An antibody Fv against a bacterial TfoX N-terminal domain-containing protein

The surface this Fv covers on its target, a bacterial TfoX N-terminal domain-containing protein, is a patch of strands and loops where methionines and phenylalanines lie among lysines and arginines. Every structure and binding effect described here comes from computation rather than experiment.

Target sequence: MPYDPHLADLMRDALKRRKGISEKKMFGGFCWMLNGNMLCGVEVGRFMFRVGKDLEAEALTRPGAVVIDFNGRRMGGMVWVEADACIETGLKDWISFAAQFAGSLPPK

Starting Fv: VH: QVQLVESGGGVVQPGRSLRLSCAASGFDFFKYYMHWVRQAPGKGLEWVALIYPGGGNTYYSDSVKGRFTISRDNSKNTLYLQLKSLRPDDTAVYYCVGTELLNASEGLPHWGQGTLVTVSS VL: DIQMTQSPSSLSASIGDRVTITCRASRHISNNLNWYQHKPGRAPKLLIYEASSLRAGVPSRFSGSGSGTDFTFTISSLQPEDFATYYCQQTYDEHVAFGGGTKVDIK

Predicted starting complex, target first:
């Protein structure tokens, strides 16, 4: 299973009051869109947040945040966040941080 | 423009191995989910395997699991399928197929031309 | 694995006819259902994604509907270039699956 259902439930609960959110499940993965633009996702033991290149450096100062590296190729503007660190520091705070970028994009 | 070009198909005896390659160009290959899809003569489309952009997640249809291995080299923009213990019913055209991670809900929009694998005595 | 049951397996139709093809998933797949056109000697062509979204450049006579487990694909007025085999496909889980296909032949 490419994601932890418990983490997906936590994200779903944290997003339930936010307008413009839709869930997408694709190739067994799970992610959420804000006004049609990717906002965040879930894997095993970690969350993904799309923060944009301008906010990436700030995101990486937070506990549990690391770059996304696909075999030596950096996926700029997105970060992994270790799940326990994300839950302890506040999942809703991470969502709000990522929504600064995703909410600034033209709706799809 | 997205281009996917398969190679490595041919005629082989049962029990032998082949390696298929798919050269990708015109896009950021490392951001793509990649698949192999095949079609046997007179049959429908059959999904074969999936590999995630990071290369760590791989999934196989039951018909090939344990015999086929999907892999990728993001530095060479190349997708691979290693076919082992080939059987006559593996005879098919094999397609390289891709979808960008950020647009993964849009199905499988990018297909190569296919490469023919024939397994016969 | 999610099984995709597509009907009919073949049909014959005349130019101008309305053609309807159905696809049923063995489990809930939300709207993660795509439709492809496949002609001999060509790679499959994606027509519709997310059950009902028409891919850019695809003629408006093609449409799709449904969610959950039951999906429908329609050609509103069959054209000569539409004789092909059509496939549904789910991408909801990591074990992707195609339907068995529907061959659309000239009557």
């Amino acid at each position: 299973m490419p994601y932890d259902p418990h983490l997906a439930d936590l994200m779903r609960d944290a997003l339930k009051r936010r307008k413009g959110i839709s869930e997408k499940k694709m190739f067994g993965g799970f992610c959420w869109m804000l006004n049609g633009n990717m906002l965040c996702g879930v894997e095993v033991g970690r969350f993904m947040f799309r923060v944009g290149k301008d906010l990436e450096a700030e995101a990486l100062t937070r506990p549990g945040a690391v770059v996304i590296d696909f075999n030596g190729r950096r996926m700029g503007g997105m970060v992994w966040v270790e799940a326990d660190a994300c839950i302890e520091t506040g999942l809703k705070d991470w969502i709000s941080f990522a929504a600064q970028f995703a909410g600034s994009l033209p709706p799809k | 423009q997205v281009q996917l070009v398969e190679s490595g198909g041919g005629v082989v005896q049962p029990g032998r191995s082949l390696r298929l390659s798919c050269a990708a160009s015109g896009f950021d290959f490392f951001k793509y989910y990649m698949h192999w899809v095949r079609q046997a003569p007179g049959k429908g489309l059959e999904w074969v395997a999936l590999i995630y952009p990071g290369g760590g997640n791989t999934y196989y249809s039951d018909s090939v699991k344990g015999r086929f291995t999907i892999s990728r080299d993001n530095s060479k923009n190349t997708l691979y399928l290693q076919l082992k213990s080939l059987r006559p019913d593996d005879t098919a055209v094999y397609y390289c197929v891709g979808t960008e991670l950020l647009n993964a809900s849009e199905g499988l929009p990018h297909w190569g031309q296919g490469t023919l694998v024939t397994v016969s005595s | 694995d999610i099984q995709m049951t597509q009907s009919p397996s073949s049909l014959s139709a005349s130019i101008g006819d309305r053609v309807t093809i159905t696809c049923r998933a063995s489990r809930h797949i939300s709207n993660n259902l795509n439709w492809y056109q496949h002609k001999p000697g060509r790679a499959p062509k994606l027509l519709i994604y997310e059950a009902s979204s028409l891919r850019a450049g695809v003629p408006s006579r093609f449409s799709g509907s449904g969610s959950g487990t039951d999906f429908t694909f329609t050609i509103s007025s069959l054209q000569p270039e539409d004789f092909a085999t059509y496939y549904c496909q789910q991408t909801y889980d990591e074990h992707v699956a195609f339907g068995g296909g529907t061959k659309v032949d000239i009557k």

Numbering is sequential along each chain. Binder residues are marked HC (heavy chain) or LC (light chain), and unmarked residues are the target's. Initially, both chains surround Phe27, HC loops reach Phe70 and Met75, and LC Glu50 pairs with Lys24. Each candidate is built on and compared with the current lead, at first the starting Fv.

1. Are HC P53L and LC T91V predicted to strengthen or weaken binding? To weaken it greatly. HC Leu53 in CDR-H2 still meets Phe70, and LC Val91 in CDR-L3 keeps its backbone hydrogen bond and side-chain contact with Phe27. However, HC Leu101 leaves Phe70 and HC Leu108 leaves Phe27, so the cost may lie in disturbed neighbors.

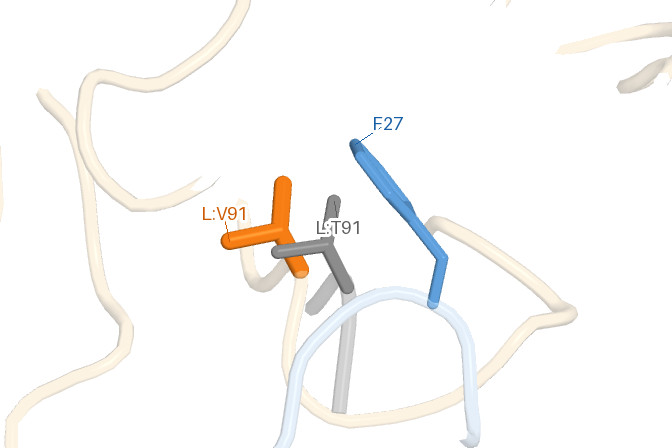
LC T91V beside Phe27, with the old side chain gray, the new one orange and target residues blue. Dashes in these pictures mark polar contacts in a single prediction; a bond that most other predictions lack is treated as absent in the text.

2. Which direction does predicted affinity move with HC F30M, L101F, N103R and S105G? Sharply downward, and the complex cannot be modelled reliably. In the current lead, HC Phe30 in CDR-H1 lies against Phe70, Arg73, Arg74 and Met75, while HC Leu101 in CDR-H3 covers Met38 and Phe70. Reshaping both may spoil the hydrophobic fit, though no replacement can be singled out.

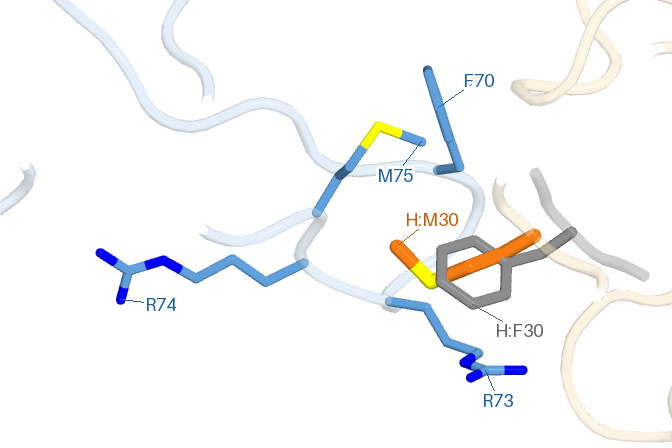
HC F30M with Phe70, Arg73, Arg74 and Met75.

3. Are HC K31E, Y33F, Y52R and P53R a predicted gain, loss or wash? A heavy loss, with no trustworthy binding geometry. The original residues touch Met75, Phe27, Pro2 and Phe70, respectively. Adjacent arginines in CDR-H2 plausibly suit those nonpolar partners poorly.

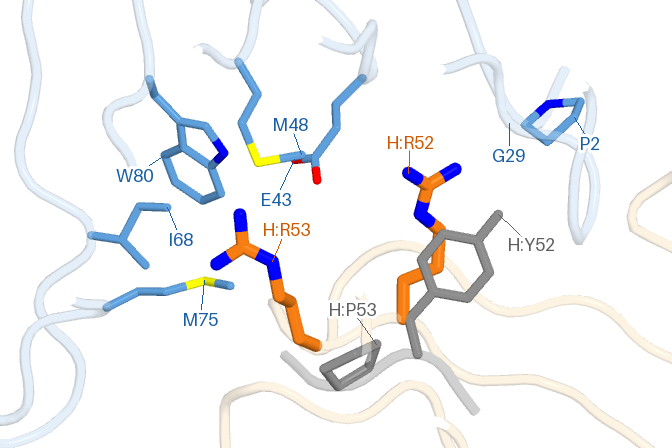
HC Y52R and P53R with target residues including Pro2, Glu43, Met75 and Trp80.

4. Would HC K31V, Y52T, L102V and S105F help or hurt the modelled interaction? Hurt it badly. HC Val31 keeps Met75, HC Val102 adds Met78, and HC Phe105 spreads across Lys24, Met26 and Met33. But HC Thr52 gives up the tyrosine's hold on Pro2 and the Phe27 backbone, and HC Pro53 and HC Leu101 both lose Phe70. The new contacts apparently cannot compensate.

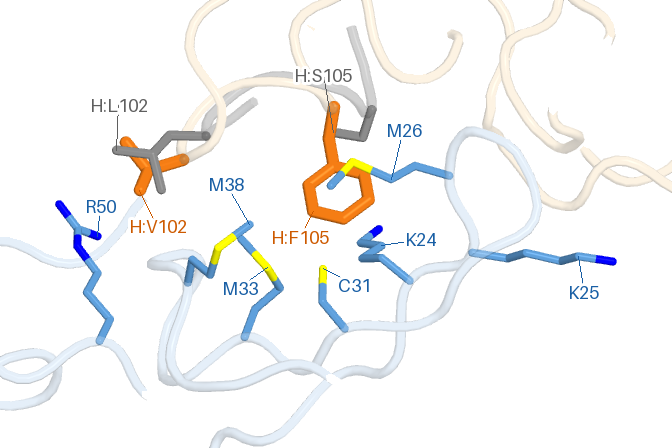
HC L102V and S105F with target residues including Lys24, Met26, Met33, Met38 and Arg50.

5. What is the predicted effect of HC L102F and LC Y92L? Strongly negative, leaving the binder's placement uncertain. HC Leu102 normally rests against Met38 and Arg50, while LC Tyr92 lies along Lys25 and bonds backbone to backbone with Gly28. A ring may crowd the first site, or be missed at the second.

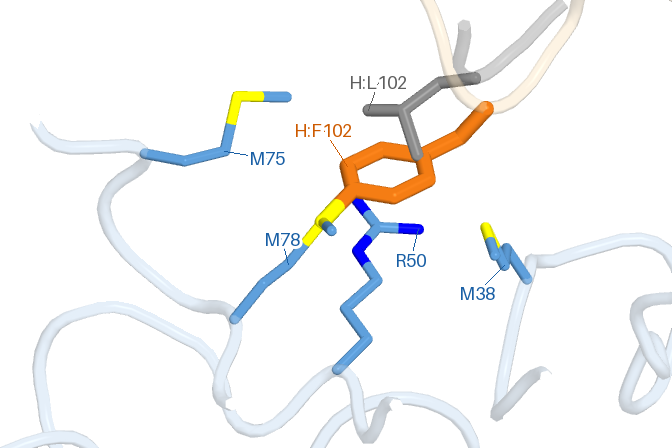
HC L102F with Met38, Arg50, Met75 and Met78.

6. Is predicted binding worse or better with HC F30H and K31E plus LC T91D and Y92W? Better, and this becomes the current lead. HC His30 retains Phe70 and Arg73, loses Met75 and hydrogen-bonds to the Arg74 backbone. HC Glu31, LC Asp91 and LC Trp92 preserve their predecessors' contacts, while HC Leu101 gains Met75 and HC Leu102 gains Met78. A ring that can hydrogen-bond, and added negative charge facing a basic surface, may both contribute.

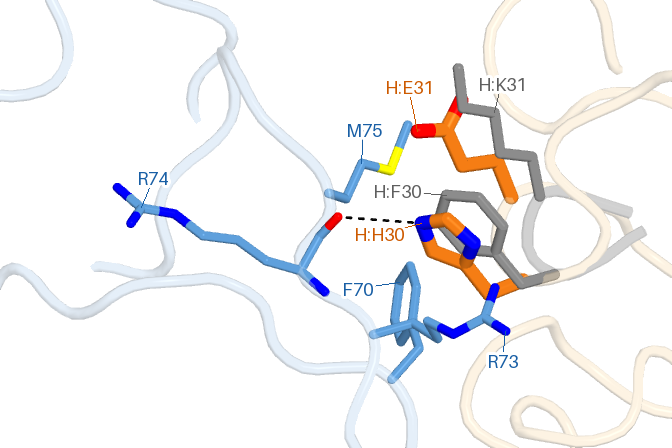
HC F30H and K31E with Phe70, Arg73, Arg74 and Met75.

7. Should HC H30N and S105F strengthen or weaken binding? They are predicted to weaken it severely, and no dependable complex emerges. Asparagine can hydrogen-bond but lacks the ring that HC His30 sets against Phe70 and Arg73. Phenylalanine also adds bulk where HC Ser105 only grazes Met26, and either could be responsible.

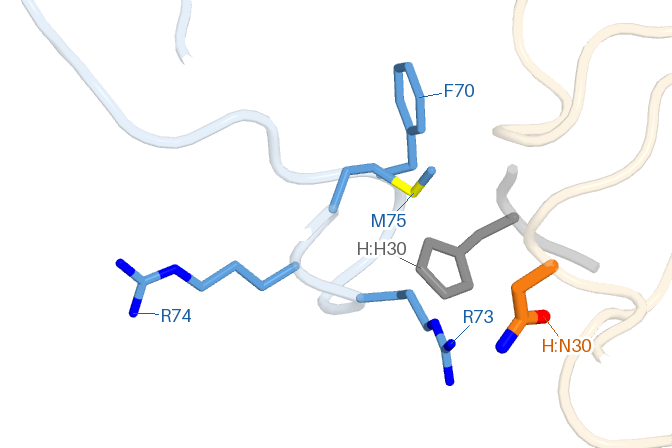
HC H30N with Phe70, Arg73, Arg74 and Met75.

8. Where does computed affinity go with HC L101I, N103R and E106P plus LC D93N? Far downward. HC Ile101 keeps Met75 but loses Met38 and Phe70, suggesting that leucine's shape matters. HC Arg103 forfeits the asparagine's hydrogen bond to Lys108, and HC His30 slips off Phe70. HC Pro106 picks up Met26, while LC Asn93 stays peripheral.

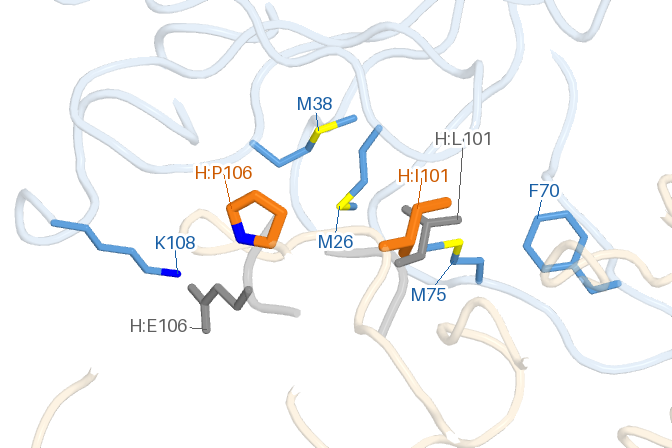
HC L101I and E106P with Met26, Met38, Phe70, Met75 and Lys108.

9. Gain, loss or wash for HC Y59N and L101T? A large predicted loss, with the binding arrangement unresolved. HC Tyr59 merely brushes Pro2, whereas HC Leu101 spans Met38, Phe70 and Met75. A short, polar threonine in that greasy spot is the likelier problem.

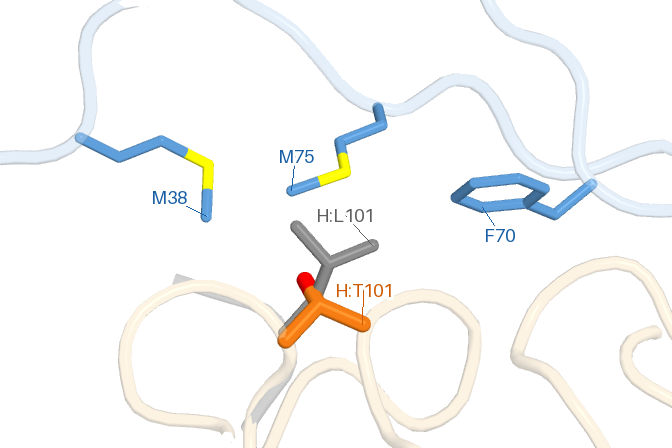
HC L101T, overlaid on the current lead's pose, with Met38, Phe70 and Met75.

10. Are HC G54R and Y59H expected to help or hurt? Hurt, by a wide margin. HC Gly54 makes a backbone hydrogen bond to Asn71. The arginine instead reaches Ile68 and Trp80 and pairs with Glu43, but nears the like-charged Arg46. HC His59 settles against Pro2, yet HC Tyr52 loses Pro2 and its Phe27 bond, and HC His30 loses Phe70. The new salt bridge seems to come at the expense of the existing fit.

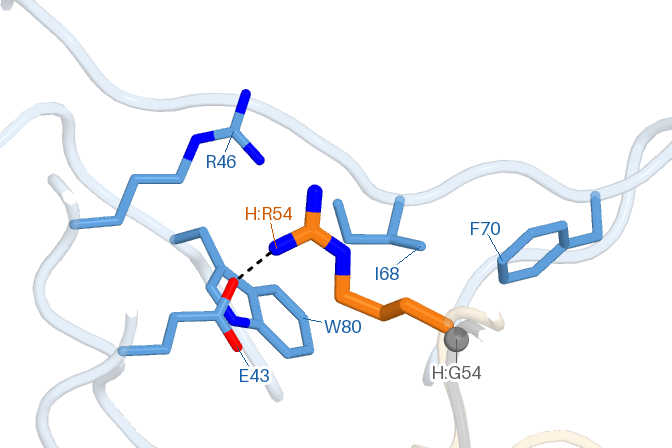
HC G54R with Glu43, Arg46, Ile68, Phe70 and Trp80.

11. What is the modelled effect of HC Y52F and LC N31D? Positive, so both enter the current lead. HC Phe52 keeps Pro2 and trades a hydrogen bond to the Phe27 backbone for nonpolar contact with that residue, although HC Leu108 loses it. In CDR-L1, LC Asp31 turns a glancing contact with Lys24 into a salt bridge. Both suit their partners chemically, but their shares cannot be separated.

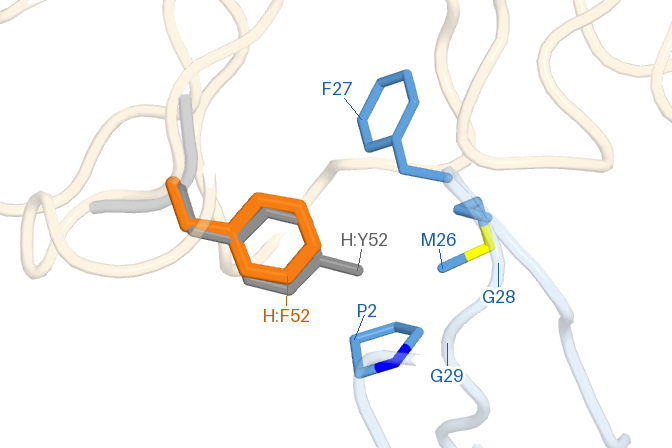
HC Y52F with Pro2, Met26, Phe27, Gly28 and Gly29.

12. Does binding come out worse or better with LC N32I and D91T? Better by prediction, and both are carried forward. LC Ile32 surrenders a hydrogen bond to the Lys25 backbone and makes only light contact. LC Thr91, the starting residue, holds Phe27 as the aspartate did. The replaced positions do not explain the gain, but HC Ala104 and HC Leu108 now touch Phe27 and HC Ser105 meets Lys24, hinting at a better-seated CDR-H3.

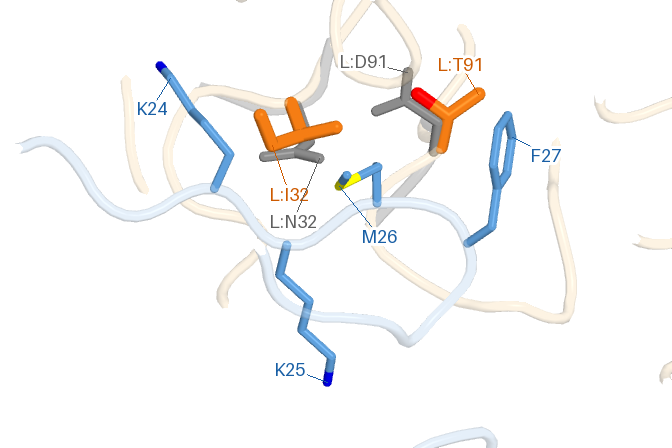
LC D91T and N32I with Lys24, Lys25, Met26 and Phe27.

13. Are HC Y59N, N103R and S105E plus LC D31R predicted to strengthen or weaken binding? To weaken it. LC Arg31 abandons the Lys24 salt bridge, and HC Arg103 puts positive charge beside Lys108 in place of a hydrogen bond. HC Glu105 only skims Lys24, and HC Asn59 has no lasting contact. Mismatched charge is a reasonable explanation.

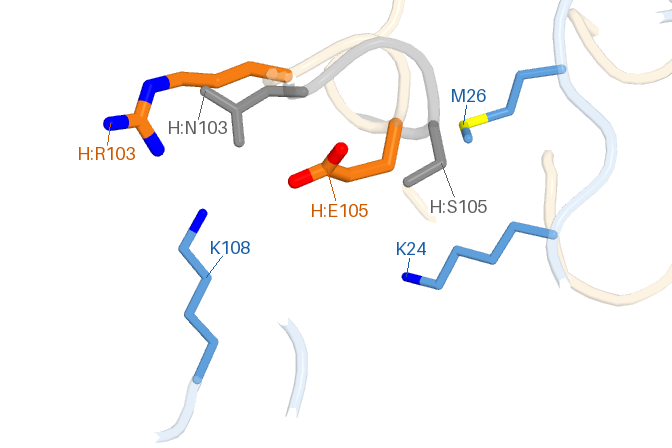
HC S105E and N103R with Lys24, Met26 and Lys108.

14. Which way does predicted affinity shift with HC H30L and A104M? Steeply downward. HC Leu30 keeps Phe70 and Arg73 and adds Met75, but cannot make histidine's bond to Arg74. HC Met104 extends beyond Met26 and Phe27 to Cys31. Hydrogen bonds from HC Gly54 to Asn71 and HC Asn74 to Phe70 also vanish, so the extra hydrophobic contact may not repay the lost polar ones.

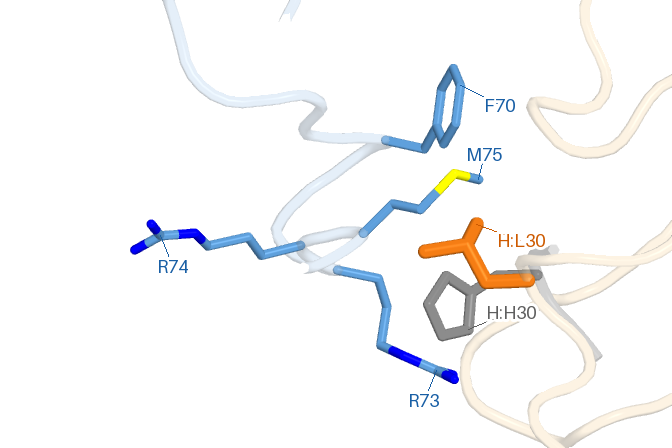
HC H30L with Phe70, Arg73, Arg74 and Met75.

15. Do HC L50Y and T99L compute as a gain, loss or wash? A major loss. Both larger side chains still touch Phe27, but HC Tyr33 no longer does, while HC Phe52 loses Pro2 and HC His30 loses Phe70. The pocket around Phe27 probably has little spare room.

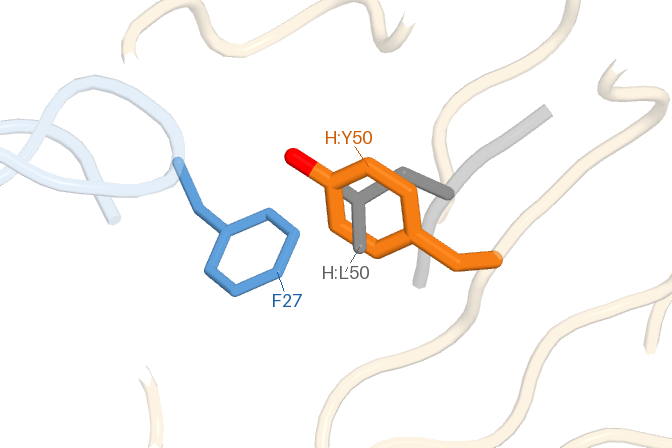
HC L50Y beside Phe27.

16. Would HC H30P and F52G help or hurt predicted binding? Hurt it considerably, with no convincing placement of the binder. Proline cannot supply histidine's hydrogen bond to Arg74, and glycine removes the ring resting on Pro2 and Phe27. Both may also alter their loops' shape.

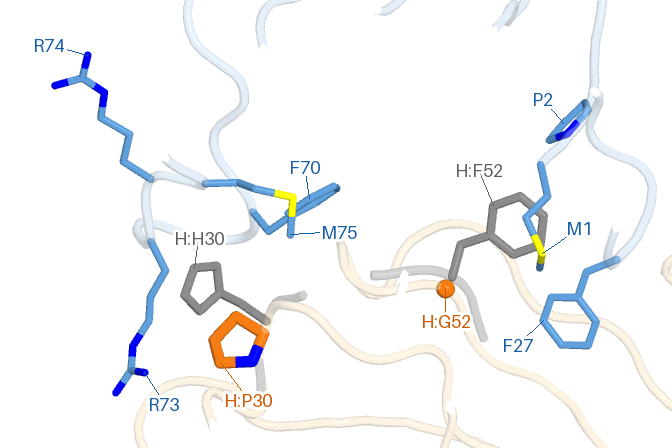
HC H30P and F52G with target residues including Pro2, Phe27, Phe70 and Arg74.

Candidate 12 is the best design overall, with a confidently modelled interface and predicted binding far better than the starting Fv's. It carries HC F30H, K31E and Y52F, and LC N31D, N32I and Y92W.

Final Fv: VH: QVQLVESGGGVVQPGRSLRLSCAASGFDFHEYYMHWVRQAPGKGLEWVALIFPGGGNTYYSDSVKGRFTISRDNSKNTLYLQLKSLRPDDTAVYYCVGTELLNASEGLPHWGQGTLVTVSS VL: DIQMTQSPSSLSASIGDRVTITCRASRHISDILNWYQHKPGRAPKLLIYEASSLRAGVPSRFSGSGSGTDFTFTISSLQPEDFATYYCQQTWDEHVAFGGGTKVDIK

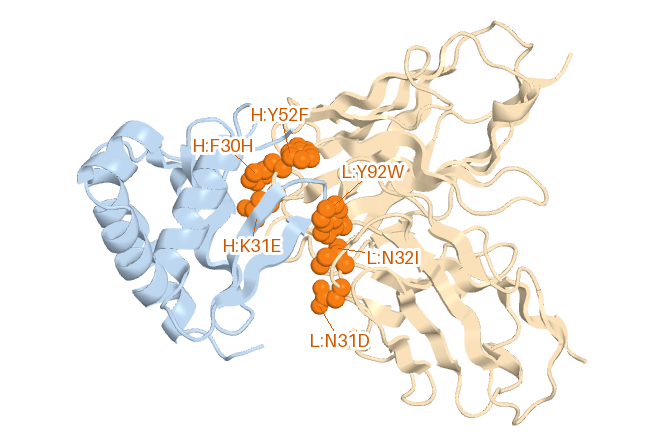
The final complex, with the target pale blue, the binder pale orange and side chains that differ from the start as orange spheres.

What does this target want from a binder? The predictions favor a close-fitting pocket for Phe27, lined by HC Tyr33, HC His35, HC Leu50, HC Thr99, HC Ala104, HC Leu108, LC Thr91 and LC Val96. Aromatic rings suit HC 52, over Pro2 and Phe27, and LC 92, along Lys25, with LC 91 and 92 bonding to the target's backbone.

Around Phe70 and the nearby methionines, they favor leucines at HC 101 and 102, compact HC Pro53 and HC Gly54, and a histidine at HC 30 that combines ring contact with a hydrogen bond. The lysines call for acidic or neutral polar partners: LC Asp31 and LC Glu50 for Lys24, and HC Asn103 for Lys108.

The predictions argue against added arginines, extra bulk in the Phe27 pocket or at HC 105, removing the HC 52 ring, and trading Phe70 contacts for new ones elsewhere. Because every candidate combines replacements, these preferences remain inferences from groups of changes.